# Side-chain substitutions in a minibinder for an ACT domain-containing protein

The target is an ACT domain-containing protein from Alphaproteobacteria.

Target sequence: MTTFTPRPTTNDNFTSSVHYAVTADAHPGALPRVLELFARRGITPDLVKVSKYRSPAFTDDNLAIDIHVSGLSDQEQDIIRQNLAIQVTVQQVRDEVFIGRQKNRQNSPAKLVS

Starting binder sequence: NPAEEAREDRIFARMIAAVERFLANPGAGYYEFRDGRSRLELRRDEDGVRIEIAYDDRSSFRLSLRFLLEAVELLLRAPQ

Here is the predicted structure of the unmutated complex.
């Protein structure tokens, strides 16, 4: 029986990308260590966003570091997530994979109301 | 290549000065700087300041990385 639904074996014009959402201490060493993981692997992110925000649970500020990367294999995606999560300044890492994005490269300028 | 490095240093200095002016003006809500293939976006809202950098090819990544690291360091030193 079953072979169940394998992941789609679709084979065409899909691009995949990963969004890593990293919550880190608002500390000068946090961002450099995060970015070094990608640089050591020769990976150029498509987009990096950094926000300094107040944590709702505490009075201290945190950094939210969002990194979007295309073209990683499933294994690379998981290795990078694990290496991000073990860093001393990193409190949490979440990753989401997107498939089938439109071909337009989106650099939506700030969603400023306009 | 020294000439290219000098040009990159001038672009870097201009971008850092823009971040400094943005942080020094609490009324500034938005700023955008673009240099060819890289974009910098700064936003301020009630919860904090956001810095976004996007690249469209690998050759601009090294300048953008250097800038992002320095800009975030300035942001961390200017608490609100």
């Amino acid at each position: 029986m079953t072979t169940f639904t394998p992941r789609p074996t679709t084979n065409d014009n899909f691009t995949s990308s990963v969004h890593y959402a990293v919550t880190a201490d608002a500390h000068p060493g946090a961002l450099p260590r995060v970015l070094e993981l990608f640089a050591r692997r020769g990976i150029t992110p498509d987009l990096v966003k950094v926000s300094k925000y107040r944590s709702p649970a505490f009075t201290d500020d945190n950094l939210a570091i969002d990194i979007h990367v295309s073209g990683l294999s499933d294994q690379e995606q998981d290795i990078i997530r694990q290496n991000l999560a073990i860093q001393v300044t990193v409190q949490q890492v979440r990753d989401e994979v997107f498939i089938g994005r439109q071909k337009n490269r989106q650099n939506s300028p700030a969603k400023l109301v306009s | 290549n020294p000439a290219e490095e000098a040009r990159e240093d001038r672009i870097f200095a201009r971008m850092i000065a823009a971040v400094e002016r943005f942080l020094a003006n609490p009324g500034a809500g938005y700023y955008e700087f673009r240099d060819g293939r890289s974009r910098l976006e700064l936003r301020r809202d009630e919860d904090g300041v956001r810095i976004e950098i996007a690249y469209d090819d690998r050759s601009s990544f090294r300048l953008s990385l250097r800038f992002l690291l320095e800009a975030v360091e300035l942001l961390l030193r200017a608490p609100q």

All structures here are computed, and the binding outcomes are predictions drawn from their interfaces, not measurements.

## Tyrosine 30 to aspartate, glutamate 41 to arginine, tyrosine 55 to phenylalanine

This variant ranks about level with the starting binder in predicted binding, so the start remains our working design. Binder positions 30 and 41 make no steady target contact with either side chain. On the binder's third strand, Tyr55 lies against target Pro45 and Asp46, whereas Phe55 rests on target Val48 and forms a backbone hydrogen bond with Asp46. The hydroxyl seems dispensable.

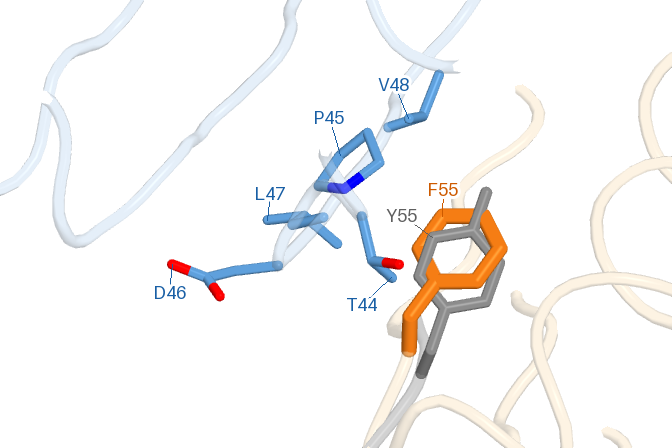
Tyrosine 55 to phenylalanine near target Pro45, Asp46 and Val48, with the old side chain gray, the new one orange and target residues blue. The close-ups each come from a single predicted structure, whose polar contacts are dashed; only those that persist from model to model count as bonds in the text.

## Isoleucine 51 to leucine, alanine 54 to proline

The predicted effect is unfavorable, and neither substitution is kept. On the binder's third strand, Leu51 retains the backbone hydrogen bond to target Val50, and Pro54, like alanine, only grazes target Asp46 and Leu47. The contacts explain little, though proline lacks an amide hydrogen and generally suits strands poorly.

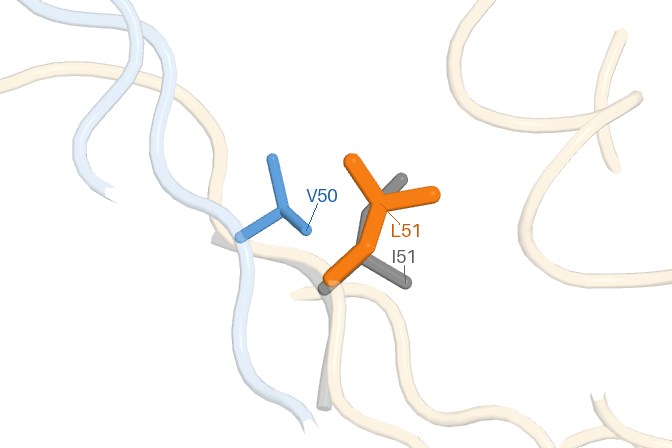
Isoleucine 51 to leucine beside target Val50.

## Valine 49 to serine, alanine 54 to threonine

We expect this variant to bind worse than the working design, and set it aside. Binder Val49 pairs its backbone with target Lys52, but the variant cannot be placed reliably. Serine favors strands less than valine and might loosen that pairing, although Thr54 could also contribute.

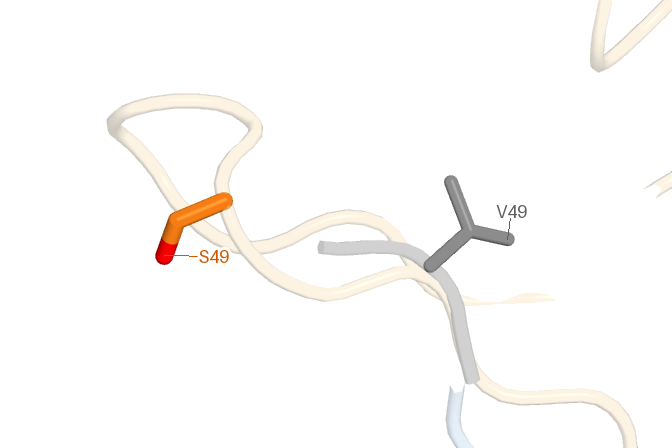
Valine 49 to serine, with the variant laid onto the earlier pose.

## Isoleucine 16 to methionine, glycine 48 to arginine

Against the working design, this variant ranks far higher for predicted binding and takes its place. Neither Met16, in the binder's first helix, nor Arg48, on its third strand, touches the target steadily, and Gly48 only brushed target Lys52.

The strand pairing, however, slides by two residues: binder Ile51 now bonds to target Lys52 instead of Val50, and binder Ile53 takes Val50. Replacing a flexible glycine may steady the strand, but we cannot separate the two substitutions.

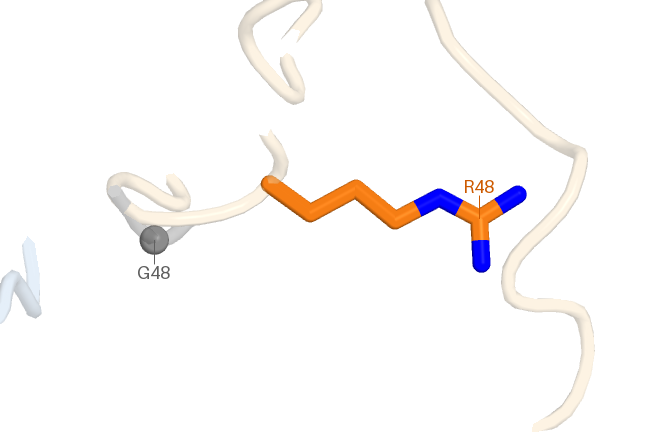
Glycine 48 to arginine, with the old binder laid onto the new pose.

## Isoleucine 51 to asparagine, leucine 68 to phenylalanine, glutamate 73 to methionine

The prediction is strongly unfavorable, with no reliable pose, and the working design stands. There, binder Ile51 pairs with target Lys52, while in the second helix Leu68 sits against target Val48 and Glu73 hardly reaches target Pro28. A polar asparagine could weaken the strand, or a phenylalanine ring could crowd the helix contact.

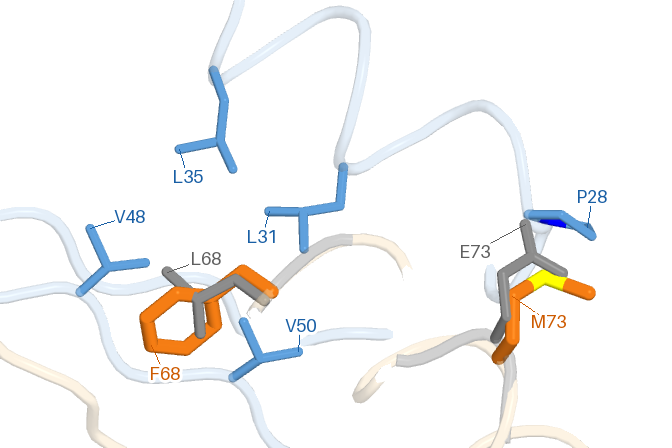
Leucine 68 to phenylalanine and glutamate 73 to methionine, with target Pro28, Leu31, Leu35, Val48 and Val50.

## Phenylalanine 61 to methionine, valine 72 to glutamate, leucine 76 to lysine

This variant is modelled as a far worse binder and is discarded. All three original residues lie in the binder's second helix: Phe61 covers target Ala39, Thr44 and Pro45; Val72 meets target Leu31 and Val50; Leu76 meets target Ala26, Pro28 and Leu63. No dependable pose remains, plausibly because burying two charges against this nonpolar surface is costly.

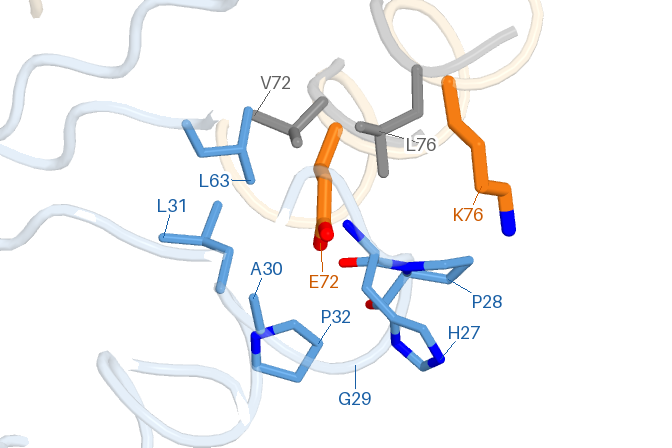
Valine 72 to glutamate and leucine 76 to lysine, laid onto the earlier pose near target Pro28, Leu31 and Leu63.

## Valine 49 to isoleucine, arginine 50 to glutamine, tyrosine 55 to isoleucine

Predicted binding ranks above the working design's, and all three substitutions go forward. The strand returns to its original register. Binder Ile49 pairs with target Lys52, where valine paired with Arg54. Binder Ile55 bonds to the backbone of target Asp46 instead of Val48, and leans on Pro45.

Binder Arg50 contacted target Ser51 and Tyr53; Gln50 lies against target Lys49, where a neutral side chain should be more comfortable. Binder Arg48 now rests on target Tyr53.

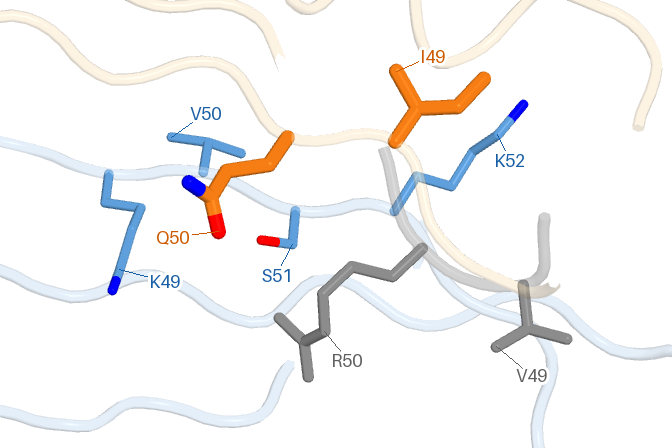
Arginine 50 to glutamine and valine 49 to isoleucine beside target Lys49 through Lys52, with the old binder laid onto the new pose.

## Isoleucine 51 to tyrosine, alanine 78 to tryptophan

These substitutions are computed to be very unfavorable, so we leave them behind. Binder Ile51 bonds to target Val50, and Ala78, in a loop, to target Lys52, both through the backbone. The variant docks differently, and neither aromatic replacement makes steady contact. Perhaps one or both are too bulky for the previous fit.

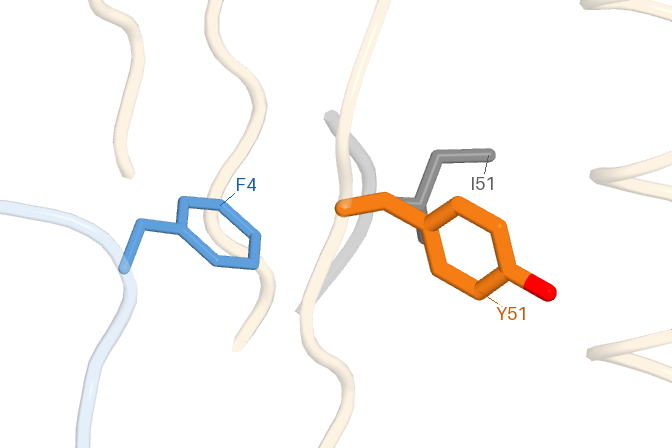
Isoleucine 51 to tyrosine near target Phe4, with the old binder laid onto the new pose.

## Methionine 16 to isoleucine, glutamine 50 to arginine, isoleucine 55 to tyrosine

This variant is predicted to bind far worse and is dropped. Binder position 16 still makes no steady contact. Arg50 brings a positive charge close to target Lys49, suggesting repulsion in this register. Tyr55 spreads over target Thr44, Pro45 and Asp46 but lacks isoleucine's backbone bond. A new hydrogen bond from binder Arg58 to target Thr44 evidently does not compensate.

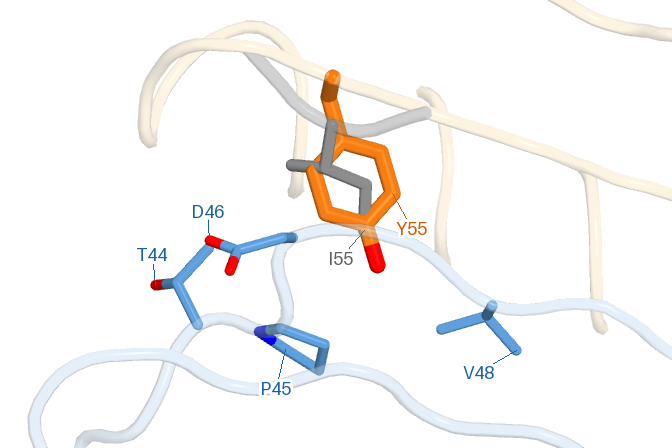
Isoleucine 55 to tyrosine, with target Thr44, Pro45, Asp46 and Val48.

## Isoleucine 55 to tyrosine

Tyrosine alone ranks below the working design for predicted binding, so isoleucine stays. The ring touches target Pro45 and Asp46, but the backbone bond to Asp46 disappears, as does a hydrogen bond from binder Gln80 to target Asp61. The smaller drop implies that Ile16, Arg50 or both added to the preceding loss.

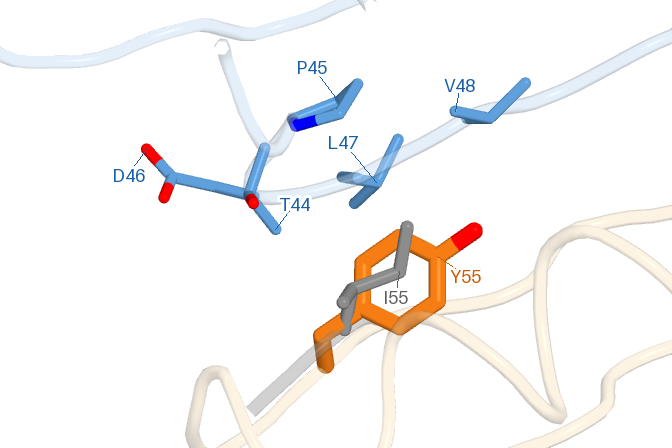
Isoleucine 55 to tyrosine beside target Thr44 through Val48.

## Arginine 48 to glycine, isoleucine 55 to valine

The modelled effect is heavily unfavorable, and the working design is unchanged. Binder Arg48 lies along target Ser51 and Tyr53, whereas glycine scarcely touches target Lys52. Val55 keeps the backbone bond to target Asp46 but, one carbon shorter, loses Pro45. Reduced packing at both ends of the strand is a reasonable explanation.

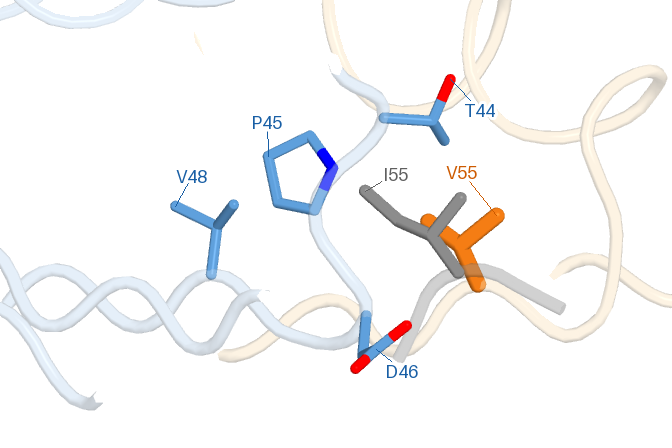
Isoleucine 55 to valine, with target Thr44, Pro45, Asp46 and Val48.

## Isoleucine 49 to tyrosine, leucine 65 to phenylalanine

We expect a much poorer binder here, and keep neither substitution. Binder Ile49 pairs with target Lys52, and Leu65 meets Leu35 on a target helix. The variant adopts another pose in which neither ring has a steady partner, suggesting that the earlier arrangement lacks room for at least one.

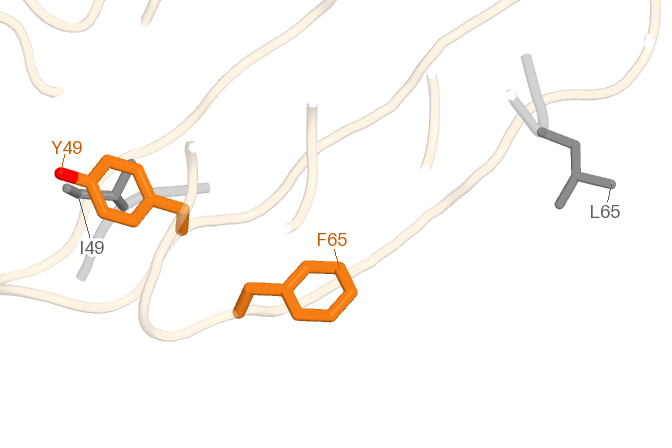
Isoleucine 49 to tyrosine and leucine 65 to phenylalanine, with the old binder laid onto the new pose.

## Leucine 65 to alanine, valine 72 to glutamine

This variant falls far below the working design in predicted binding and is not retained. No convincing pose emerges. Alanine is probably too short to replace the binder's Leu65 against target Leu35, while glutamine brings a polar amide to where Val72 met target Leu31 and Val50. Either could undermine the helix's hydrophobic face.

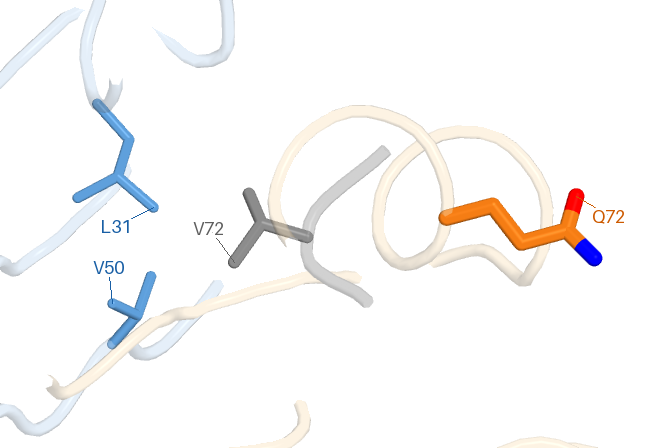
Valine 72 to glutamine, laid onto the earlier pose beside target Leu31 and Val50.

## Isoleucine 55 to histidine, phenylalanine 61 to isoleucine, alanine 78 to glutamine

The predicted effect is unfavorable, and the working design holds. Binder His55 only skims target Pro45 and Asp46, without isoleucine's backbone bond. Ile61 retains target Thr44 but loses phenylalanine's contact with Pro45, while Gln78 preserves the backbone bond to target Lys52. Uncovering Pro45 from two sides may outweigh the new contacts binder Leu68 makes with target Leu31 and Val50.

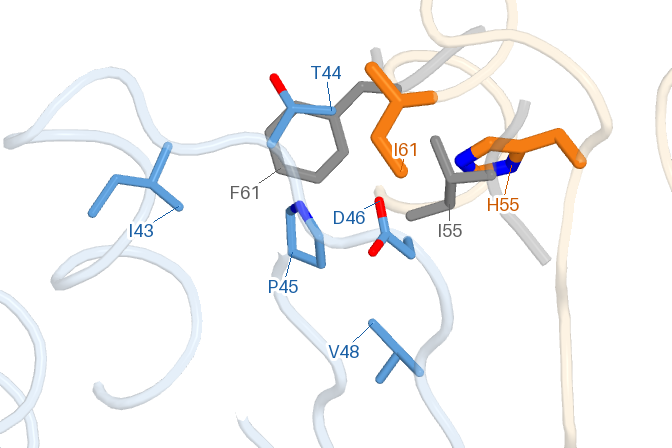
Isoleucine 55 to histidine and phenylalanine 61 to isoleucine, with target Ile43 through Asp46 and Val48.

## Isoleucine 53 to leucine

Leucine gives a better predicted binder, which becomes the working design. Both residues pair the binder's third strand with the backbone of target Val48, so the contacts do not explain the gain; leucine's branching may simply fit better. The bond from binder Gln80 to target Asp61 is lost here too, so it appears inessential.

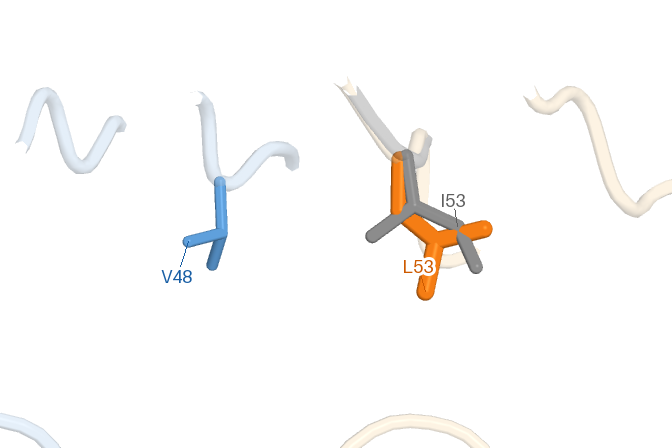
Isoleucine 53 to leucine beside target Val48.

## Arginine 48 to glycine, isoleucine 49 to valine, isoleucine 55 to phenylalanine

This variant ranks far lower for predicted binding and is set aside. Binder Gly48 forfeits arginine's contact with target Tyr53, and Val49 loses isoleucine's backbone bond to target Lys52. Phe55 still bonds to target Asp46 but no longer covers Pro45. Both ends of the strand seem to loosen again.

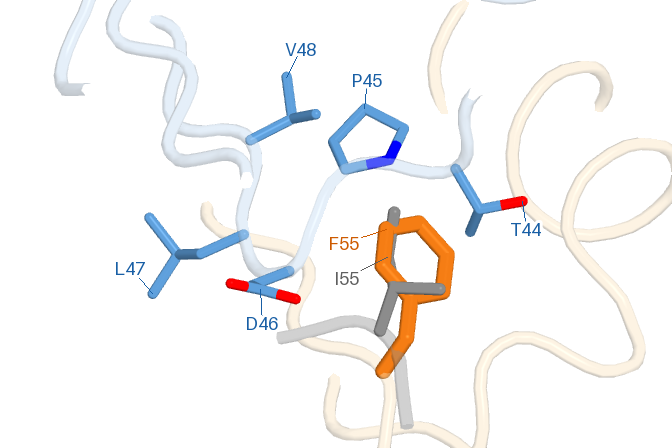
Isoleucine 55 to phenylalanine beside target Thr44 through Val48.

## Isoleucine 51 to valine

Valine is computed to be strongly unfavorable, so isoleucine remains. The backbone bond to target Val50 survives, but the binder's helix contacts change: Phe61 loses target Ala39, and Leu69 replaces Leu68 against target Leu35. Removing one carbon may disturb how strand and helix fit together against the target.

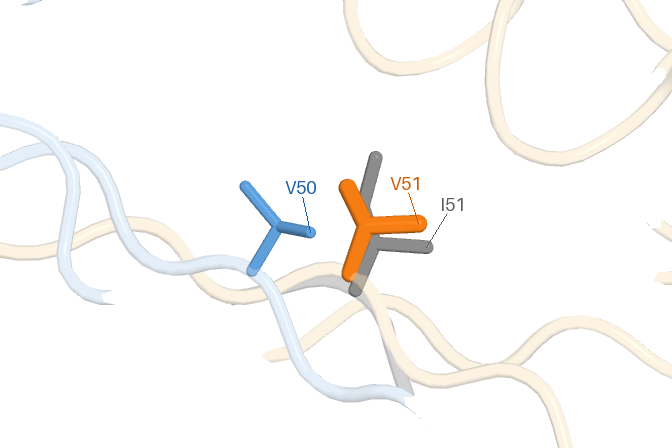
Isoleucine 51 to valine beside target Val50.

## What the predictions favor

The best design is the Leu53 variant, which also carries Met16, Arg48, Ile49, Gln50 and Ile55. Its modelled interface is confident, and its predicted binding is far better than the start's.

Final binder sequence: NPAEEAREDRIFARMMAAVERFLANPGAGYYEFRDGRSRLELRRDEDRIQIELAIDDRSSFRLSLRFLLEAVELLLRAPQ

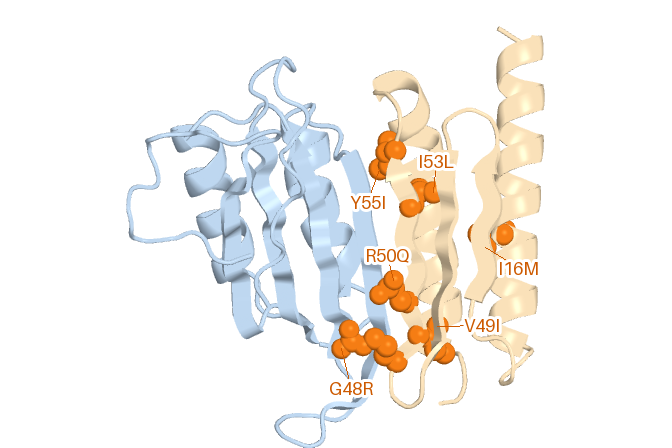
The final complex, target pale blue and binder pale orange, with side chains that differ from the start as orange spheres.

The predictions favor a binder strand that extends the target's sheet, with Ile49, Ile51, Leu53 and Ile55 pairing with target Lys52, Val50, Val48 and Asp46, respectively. These positions suit aliphatic side chains of closely matched size, most clearly isoleucine at 51 over valine, leucine at 53 over isoleucine, and isoleucine at 55 over tyrosine. Alongside them, the models prefer binder Arg48 against target Tyr53 and neutral Gln50 beside target Lys49.

They also favor a hydrophobic face on the binder's second helix, with Phe61 over target Pro45, and Leu65, Leu68, Leu69, Val72 and Leu76 covering the patch around target Pro28, Leu31 and Leu35. The things to avoid, inferred mostly from combined substitutions, are polar or charged residues on that face, aromatic replacements at binder positions 49, 51, 65 and 68, glycine at 48, proline in the pairing strand, and positive charge beside target Lys49.